A minibinder against a CBM6 domain, one trial at a time

The surface this binder covers is a patch of loops and neighbouring strands, where hydrophobic side chains lie among polar groups and exposed backbone. It belongs to a CBM6 domain-containing protein from Bacteroidota, and the binder is a helical chain of 70 residues. Every structure and outcome here comes from a prediction model, not a measurement, and real binding may differ.

The target sequence is MIKQISEWKFVIYYNFLLNFAPASTLPYKGFTGKGFVEINTTKNLKIKFNITIPQDGEYAIDFRYANGNGPINTDNKCAMRSLVVNNQQIGTVVFLQRGQGKWSNWGFSNALIVKLNKGTYPASVILEPVNANMNIRVNQAMLDEVRIVRLK

The starting binder is MTLEEFVEEQAKEAAKKSPEVLPKFKKNAKRYLKILKMGLRSEENIKLMFKHVKNLADELIKEYEKEQKQ

Folding the sequences together gives this model.
């Protein structure tokens, strides 16, 4: 295991989504910081935030979330959103159900890979029509943080 | 074992118990295969996908049995 590779590939940028959207009052626990936000088909359809990239590179972006929807054979197996950075759609973020009723069981979404130059960029997590393919009726998750890690 | 192979295995097991759920099982399993192509970056999310497929047949059989009772 090479120490230099870990340091070079590891740029932690965390941003608490409650800084950019109304905090949830639901009684779930295990979030970091001061709270979390709810997304669904009527709440927080677009959450705008900024990301600051300290060095040109390739970055992985994912989200800390909870999703206790169920049962698994119903309308909601995951929530889906589009990630947009600097007005470019980066891809789809998927918030898989993490156990029926387990709304305090937090983990990380899939990571989206993007090349970014040094700078500060507007970013957003958006419910778009393309995110409606499977479980659109509920399409709900609790979001805590966005995480950005430099890969190279 | 790939998720596709696991889906086939679970379909065979479900057919032994209640072949009537196979259409819904296959429909839902195809959705998981689509999600796999979109979102696999971590071992944790891959394990969640297998867990979802494993439990899918049991939940569909439970739903079918509930509907058969009056």
């Amino acid at each position: 295991m090479i120490k230099q590779i870990s340091e070079w590939k590891f740029v932690i940028y965390y941003n608490f989504l409650l800084n950019f959207a109304p905090a949830s009052t639901l009684p779930y626990k295990g979030f970091t910081g001061k709270g979390f936000v709810e997304i669904n088909t009527t709440k927080n359809l677009k959450i705008k935030f900024n990301i600051t990239i300290p060095q040109d590179g390739e970055y992985a972006i994912d989200f800390r979330y909870a999703n206790g929807n169920g049962p698994i054979n119903t309308d909601n197996k995951c929530a889906m959103r589009s990630l947009v950075v600097n007005n470019q759609q980066i891809g789809t973020v998927v918030f898989l159900q993490r156990g029926q009723g387990k709304w305090s069981n937090w983990g990380f979404s899939n990571a989206l890979i993007v090349k970014l130059n040094k700078g500060t960029y507007p970013a957003s997590v958006i419910l778009e029509p393309v995110n409606a393919n499977m479980n659109i009726r509920v399409n709900q998750a609790m979001l805590d943080e966005v995480r950005i890690v430099r890969l190279k | 074992m790939t998720l596709e192979e696991f889906v086939e295995e679970q379909a065979k097991e479900a057919a032994k118990k209640s072949p009537e759920v196979l259409p819904k099982f296959k429909k839902n399993a195809k959705r998981y295969l689509k999600i796999l192509k979109m979102g696999l970056r971590s071992e944790e999310n891959i394990k969640l996908m297998f867990k979802h497929v494993k439990n899918l047949a049991d939940e569909l059989i439970k739903e079918y049995e509930k509907e058969q009772k009056q």

At the outset, the binder's second helix lies against target Lys77 and Met134, and the following loop reaches target Met80, Val94 and Ile113. The third helix runs past target Arg98, Leu96, Ile72 and Asn73. Each trial mutates the binder and is compared with the running best, initially this design.

We begin in the third helix with p.Asn45Gln, and predicted affinity increases greatly. Asparagine hydrogen-bonds to the backbone of target Phe108, while the longer glutamine also reaches the backbones of Ser109 and Asn110. The binder shifts too, bringing its Ile35 against target Met80 and forming a backbone hydrogen bond between its Leu40 and target Ala111. The gain may owe as much to this new seating as to the amide itself. We carry the mutation forward.

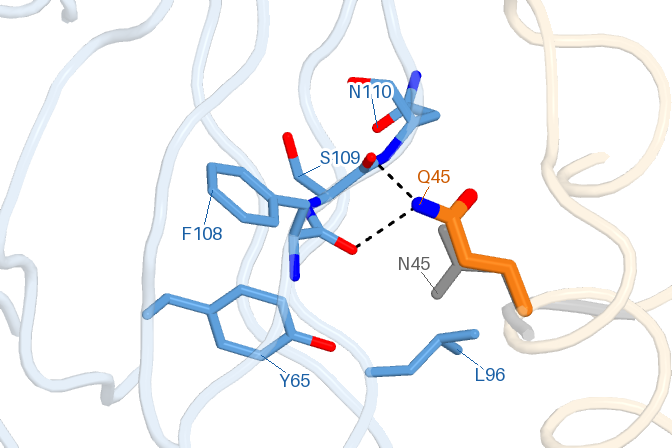
The p.Asn45Gln site near target Phe108, Ser109 and Asn110, with the old side chain gray, the new one orange and target residues blue. Dashes in these pictures mark polar contacts in a single prediction; the text counts only contacts that most of the models share.

The second trial combines p.Arg31Tyr, p.Met38Lys and p.Glu44Ile, and it ranks far lower. Previously, binder Arg31 rested on target Met134, Met38 lay against target Thr92, and Glu44 formed a salt bridge with target Arg98. The variant cannot be placed reliably, and we cannot say which change is responsible.

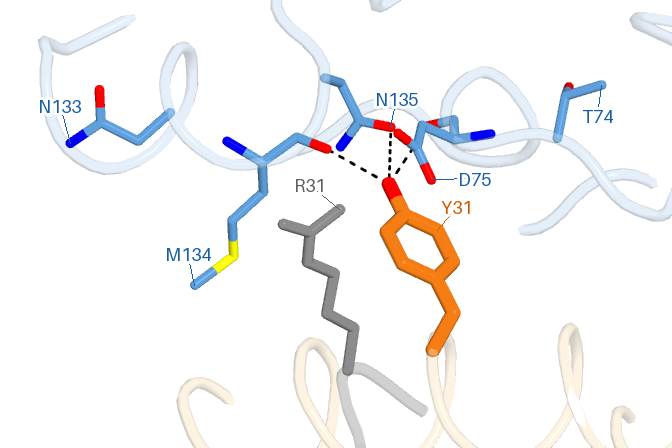
The p.Arg31Tyr site with target Thr74, Met134 and Asn135.

Next comes p.Glu59Asn, in the third helix, which gives a better predicted binder. Glutamate leaned against target Pro71 and Ile72, whereas asparagine hydrogen-bonds to the Ile72 backbone. A short amide that can donate a hydrogen bond plausibly suits this loop better than a carboxylate. Binder Arg31 also gains a bond to the backbone of target Thr74. This becomes the running best.

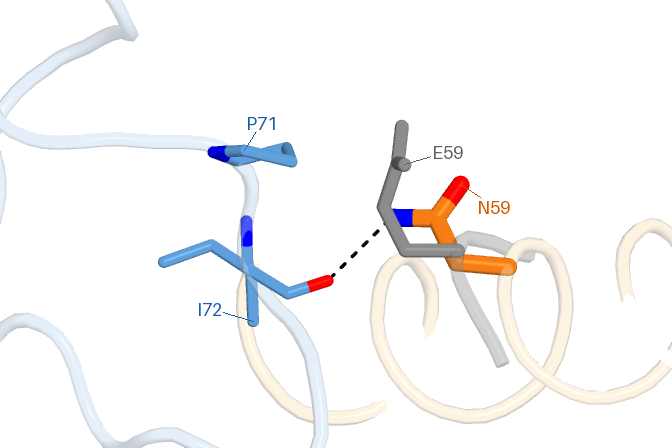
The p.Glu59Asn site beside target Pro71 and Ile72.

With p.Glu44Arg, predicted affinity decreases sharply. The glutamate paired with target Arg98, and the mutant has no dependable bound arrangement. The likely reason is that the salt bridge gives way to two positive charges facing each other.

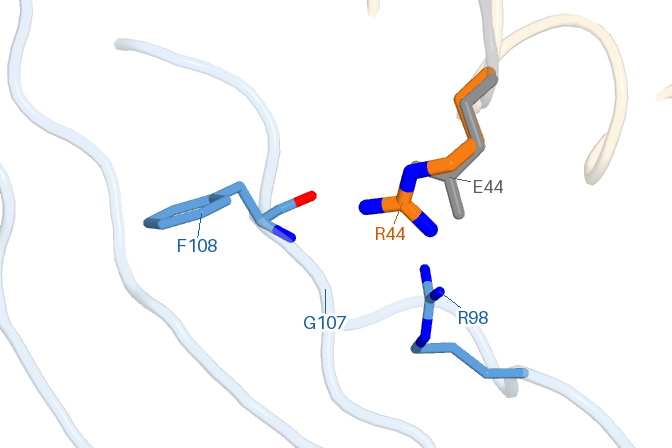
The p.Glu44Arg variant overlaid on the earlier pose, near target Arg98 and Phe108.

In the binder's loop, p.Leu40Asp scores far below the running best. Leucine covered target Ile113 while its backbone bonded to Ala111. With aspartate the docking becomes uncertain, probably because a charged group is a poor partner for that hydrophobic strand residue.

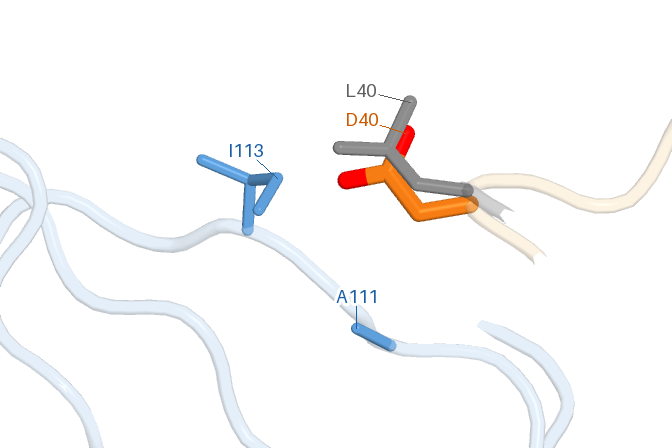
The p.Leu40Asp variant overlaid on the earlier pose, with target Ala111 and Ile113.

The sixth trial, p.Ile35Leu in the second helix, yields a much poorer predicted binder. Isoleucine nestled among target Met80, Val94 and Met134, but its isomer leaves the complex without a convincing placement. Both are hydrophobic, so the position of the branch may matter, although the contacts cannot confirm that.

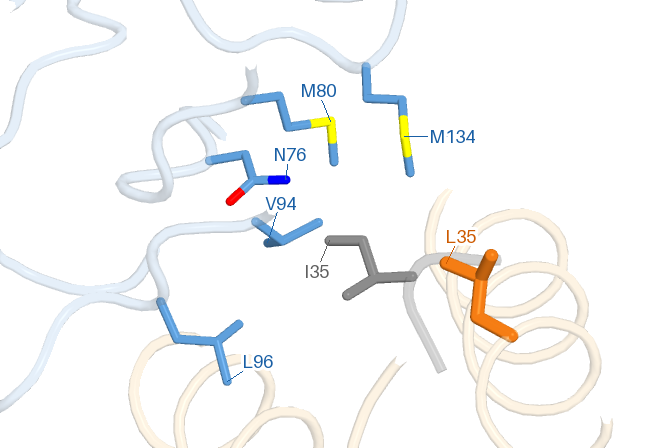
The p.Ile35Leu variant overlaid on the earlier pose, among target Met80, Val94 and Met134.

Now take p.Met38Glu, p.Glu44Trp and p.Gln45Phe together. The design ranks far lower. These positions had supplied contact with target Thr92, the salt bridge to Arg98, and hydrogen bonds to the backbones of Phe108 and Asn110. Aromatic rings replace the polar groups at 44 and 45, and no trustworthy complex emerges, but the blame cannot be divided.

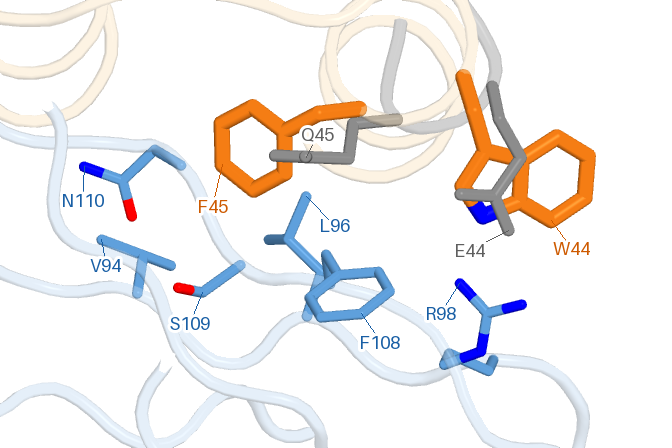
The p.Gln45Phe and p.Glu44Trp sites with target Arg98, Phe108 and Asn110.

Back in the loop, p.Gly39His brings a large decrease in predicted affinity. Glycine only brushed target Asn110, Ala111 and Leu112, and histidine merely grazes Thr92. Meanwhile binder Met38 and Arg41 lose touch with target Asn110, and binder Met49 leaves target Leu96. Glycine's small size or backbone freedom may be what lets its neighbours settle.

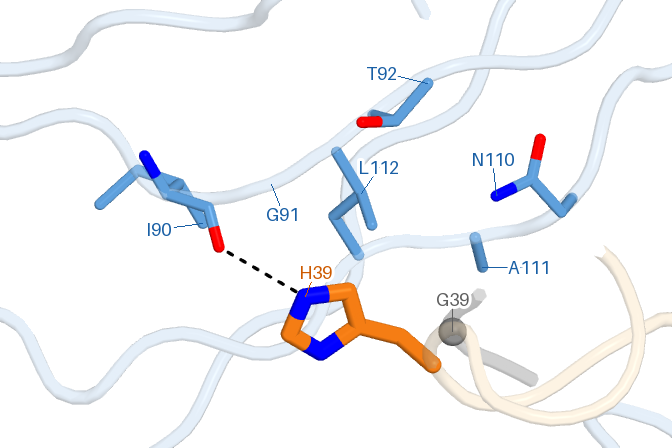
The p.Gly39His site near target Thr92, Asn110, Ala111 and Leu112.

The ninth trial is p.His52Arg, in the third helix, and it scores well below the running best. Histidine fitted against target Ile72, Leu96 and Gln97 and bonded to the Gln97 backbone. The arginine variant finds no reliable seat, perhaps because it is too long for this space and brings positive charge near target Arg98.

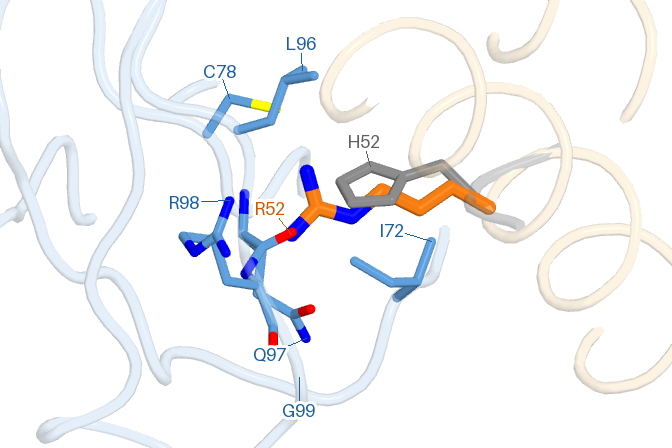
The p.His52Arg variant overlaid on the earlier pose, with target Ile72, Leu96, Gln97 and Arg98.

Combining p.Leu40Trp, p.Gln45Ile and p.His52Thr makes a far poorer predicted binder. A bulky ring replaces the leucine beside target Ile113, while shorter, branched residues replace those that bonded to the target backbone at Phe108, Asn110 and Gln97. Any of these could explain why the binder's position is left unresolved.

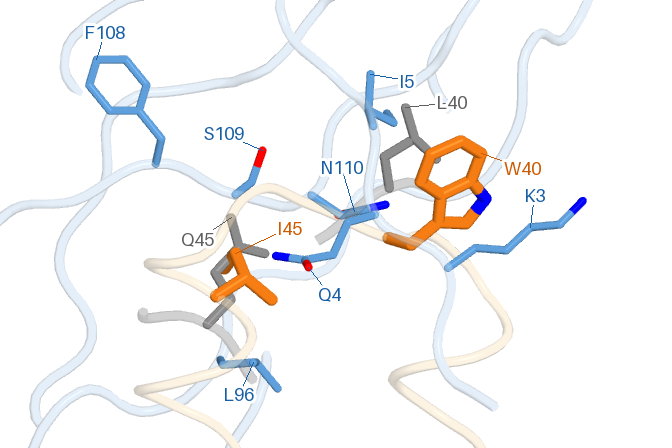
The p.Leu40Trp and p.Gln45Ile sites with target Lys3, Ile5, Phe108 and Asn110.

At the same positions we then try p.Leu40Ile, p.Gln45Asn and p.His52Asn, and predicted affinity increases. Binder Ile40 keeps the contacts with target Ala111 and Ile113 and adds Lys3 and Ile5. Asn45, the original residue, bonds only to the backbone of target Phe108. Asn52 retains target Ile72 and the bond to the Gln97 backbone, and binder Leu56 now meets Ile72 as well. Broader packing and preserved hydrogen bonds offer a reasonable explanation, though no single mutation can take the credit. All three enter the running best.

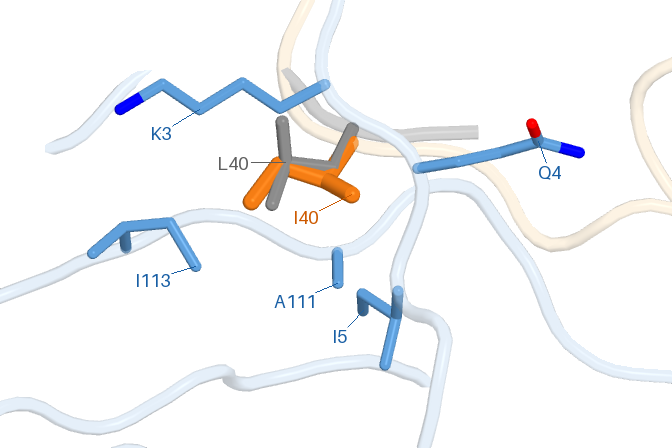
The p.Leu40Ile site with target Lys3, Ile5, Ala111 and Ile113.

In the second helix, p.Arg31Leu leaves predicted affinity essentially unchanged. Arginine bonded to the backbone of target Thr74 and touched Met134, while leucine lies against Lys77, Met80 and Met134. Binder Asn28 gains a bond to target Asn135, and binder Asn55 loses target Ile72. These exchanges seem to cancel, and the arginine stays.

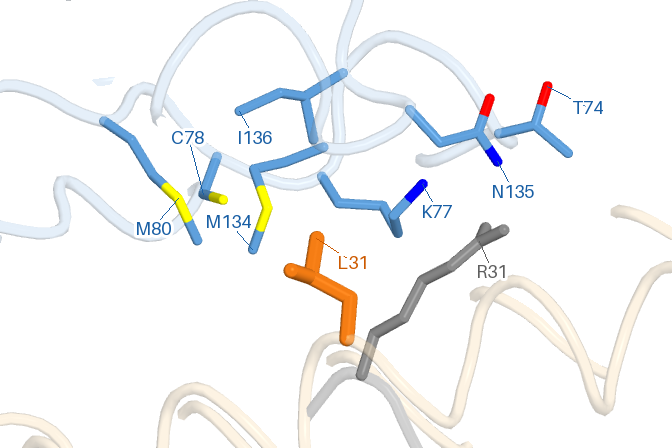
The p.Arg31Leu site with target Thr74, Lys77, Met80 and Met134.

The thirteenth trial brings together p.Asn28Asp, p.Asn52Gln and p.Asn59Gln, and ranks much lower. Binder residue 28 leaves target Thr74 and only skims Asn73. Gln52 keeps the bond to target Gln97 but loses Ile72, and Gln59 touches target Pro71 and Asn73 without bonding to the Ile72 backbone. The longer amides may fit this loop less well, but the new charge could also contribute.

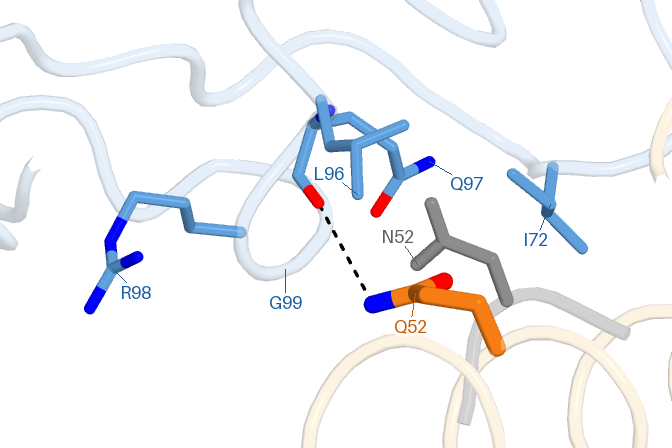
The p.Asn52Gln site with target Ile72, Leu96 and Gln97.

For p.Glu44Tyr, predicted affinity decreases steeply. Tyrosine still hydrogen-bonds to target Arg98 and lies against it, but the salt bridge is gone, as is the contact of binder Tyr32 with target Asn76. Taken with the arginine trial, this suggests that the negative charge itself matters.

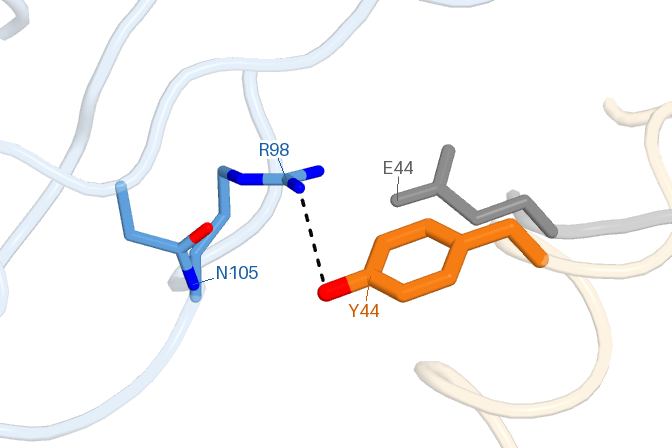
The p.Glu44Tyr site with target Arg98 and Asn105.

With p.Asn45Leu, the design scores far below the running best. Leucine touches target Leu96, Ser109 and Asn110, but cannot make asparagine's hydrogen bond to the Phe108 backbone. Added packing apparently does not compensate, which fits the presence of an amide here in every running best.

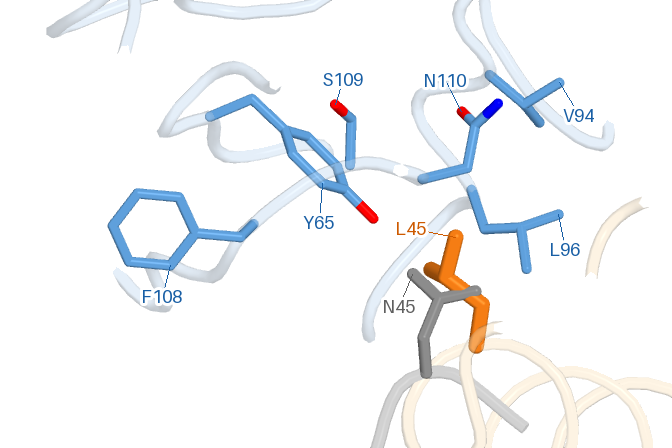
The p.Asn45Leu site with target Leu96, Phe108, Ser109 and Asn110.

One residue along, p.Ile46Ala is a much poorer predicted binder. Isoleucine had only a glancing contact with target Gln4, and alanine has no lasting contact, so the local change explains little. Farther away, binder Arg31 trades target Thr74 for Asn135, and binder Leu56 loses target Ile72. The isoleucine may help hold the binder's own fold in shape.

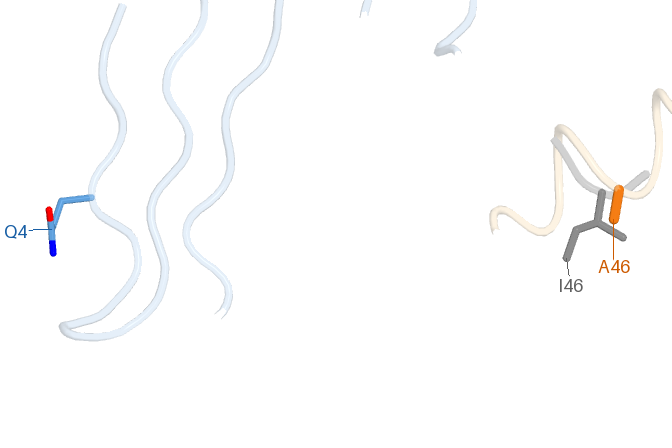
The p.Ile46Ala site near target Gln4.

Returning to the second helix, p.Asn28Gln ranks lower. Both amides rest against target Thr74, but binder Arg31 loses its bond to that residue's backbone, and binder Tyr32 moves from target Asn76 to Lys77. The extra length may nudge the helix along this loop.

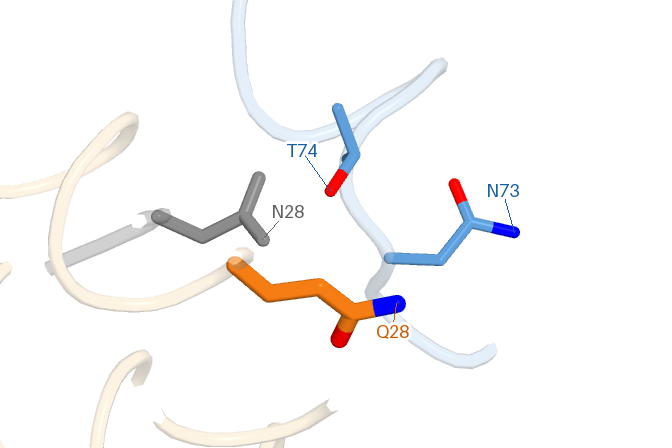
The p.Asn28Gln site beside target Asn73 and Thr74.

When p.Asn28Arg, p.Ile40Gly and p.Asn59Glu are made together, predicted affinity decreases greatly. A long, charged residue replaces the one beside target Thr74, the side chain covering target Lys3, Ile5 and Ile113 disappears, and so does the amide bonded to the Ile72 backbone. No credible bound structure remains to help us separate these effects.

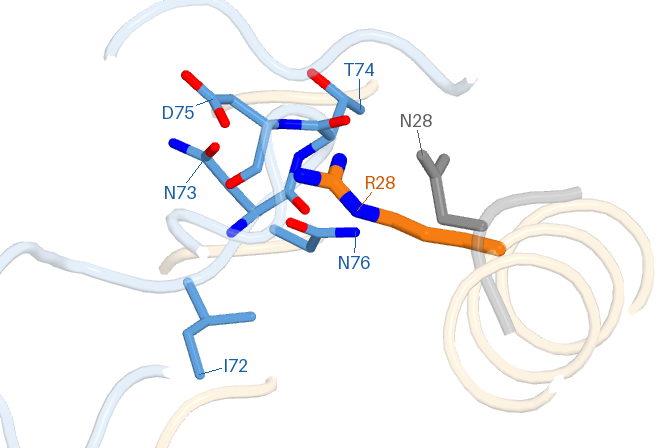
The p.Asn28Arg site, with the variant overlaid on the earlier pose, near target Asn73, Thr74 and Asn76.

The nineteenth trial, p.Glu43Trp in the third helix, scores far below the running best. Glutamate scarcely reached target Gln4, and tryptophan makes no consistent contact. Yet binder Ile35 loses target Met80, and binder Arg31 and Met38 lose their bonds to target Thr74 and Asn110. The effect seems indirect, and the contacts do not reveal its cause.

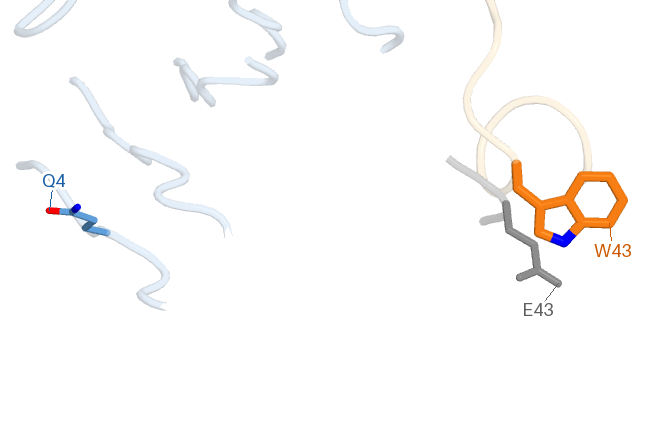
The p.Glu43Trp site near target Gln4.

The best design overall is therefore the one from the eleventh trial. It ranks far higher than the start, and its interface is predicted with confidence. It carries p.Leu40Ile, p.His52Asn and p.Glu59Asn, with position 45 back at asparagine.

Its sequence is MTLEEFVEEQAKEAAKKSPEVLPKFKKNAKRYLKILKMGIRSEENIKLMFKNVKNLADNLIKEYEKEQKQ

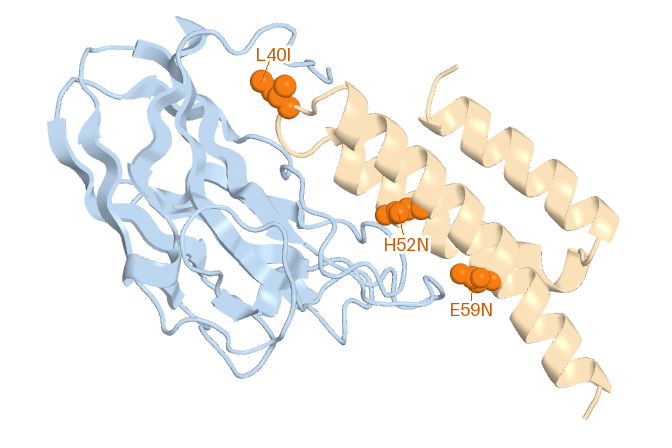
The whole final complex, with the target pale blue, the binder pale orange and side chains that differ from the start as orange spheres.

So what does this target want? The predictions favor hydrophobic side chains of particular shapes: isoleucine at binder position 35 against target Met80, Val94 and Met134, and isoleucine or leucine at 40 against target Ile113. Binder Leu48 and Met49 cover target Leu96, though neither is varied here. Glutamate is favored at 44, opposite target Arg98. Exposed target backbone is met by amides, with asparagine or glutamine at 45 for Phe108, asparagine at 59 for Ile72, and asparagine at 52 for Gln97, that last choice tested only alongside other changes. Asparagine is also preferred at 28, while 31 accepts either arginine or leucine.

The predictions argue against removing the negative charge at 44, putting aspartate at 40 or arginine at 52, and trading the amide at 45 for a hydrophobic group. They also favor keeping binder Gly39, Glu43 and Ile46, since a residue can matter to the modelled complex while hardly meeting the target at all.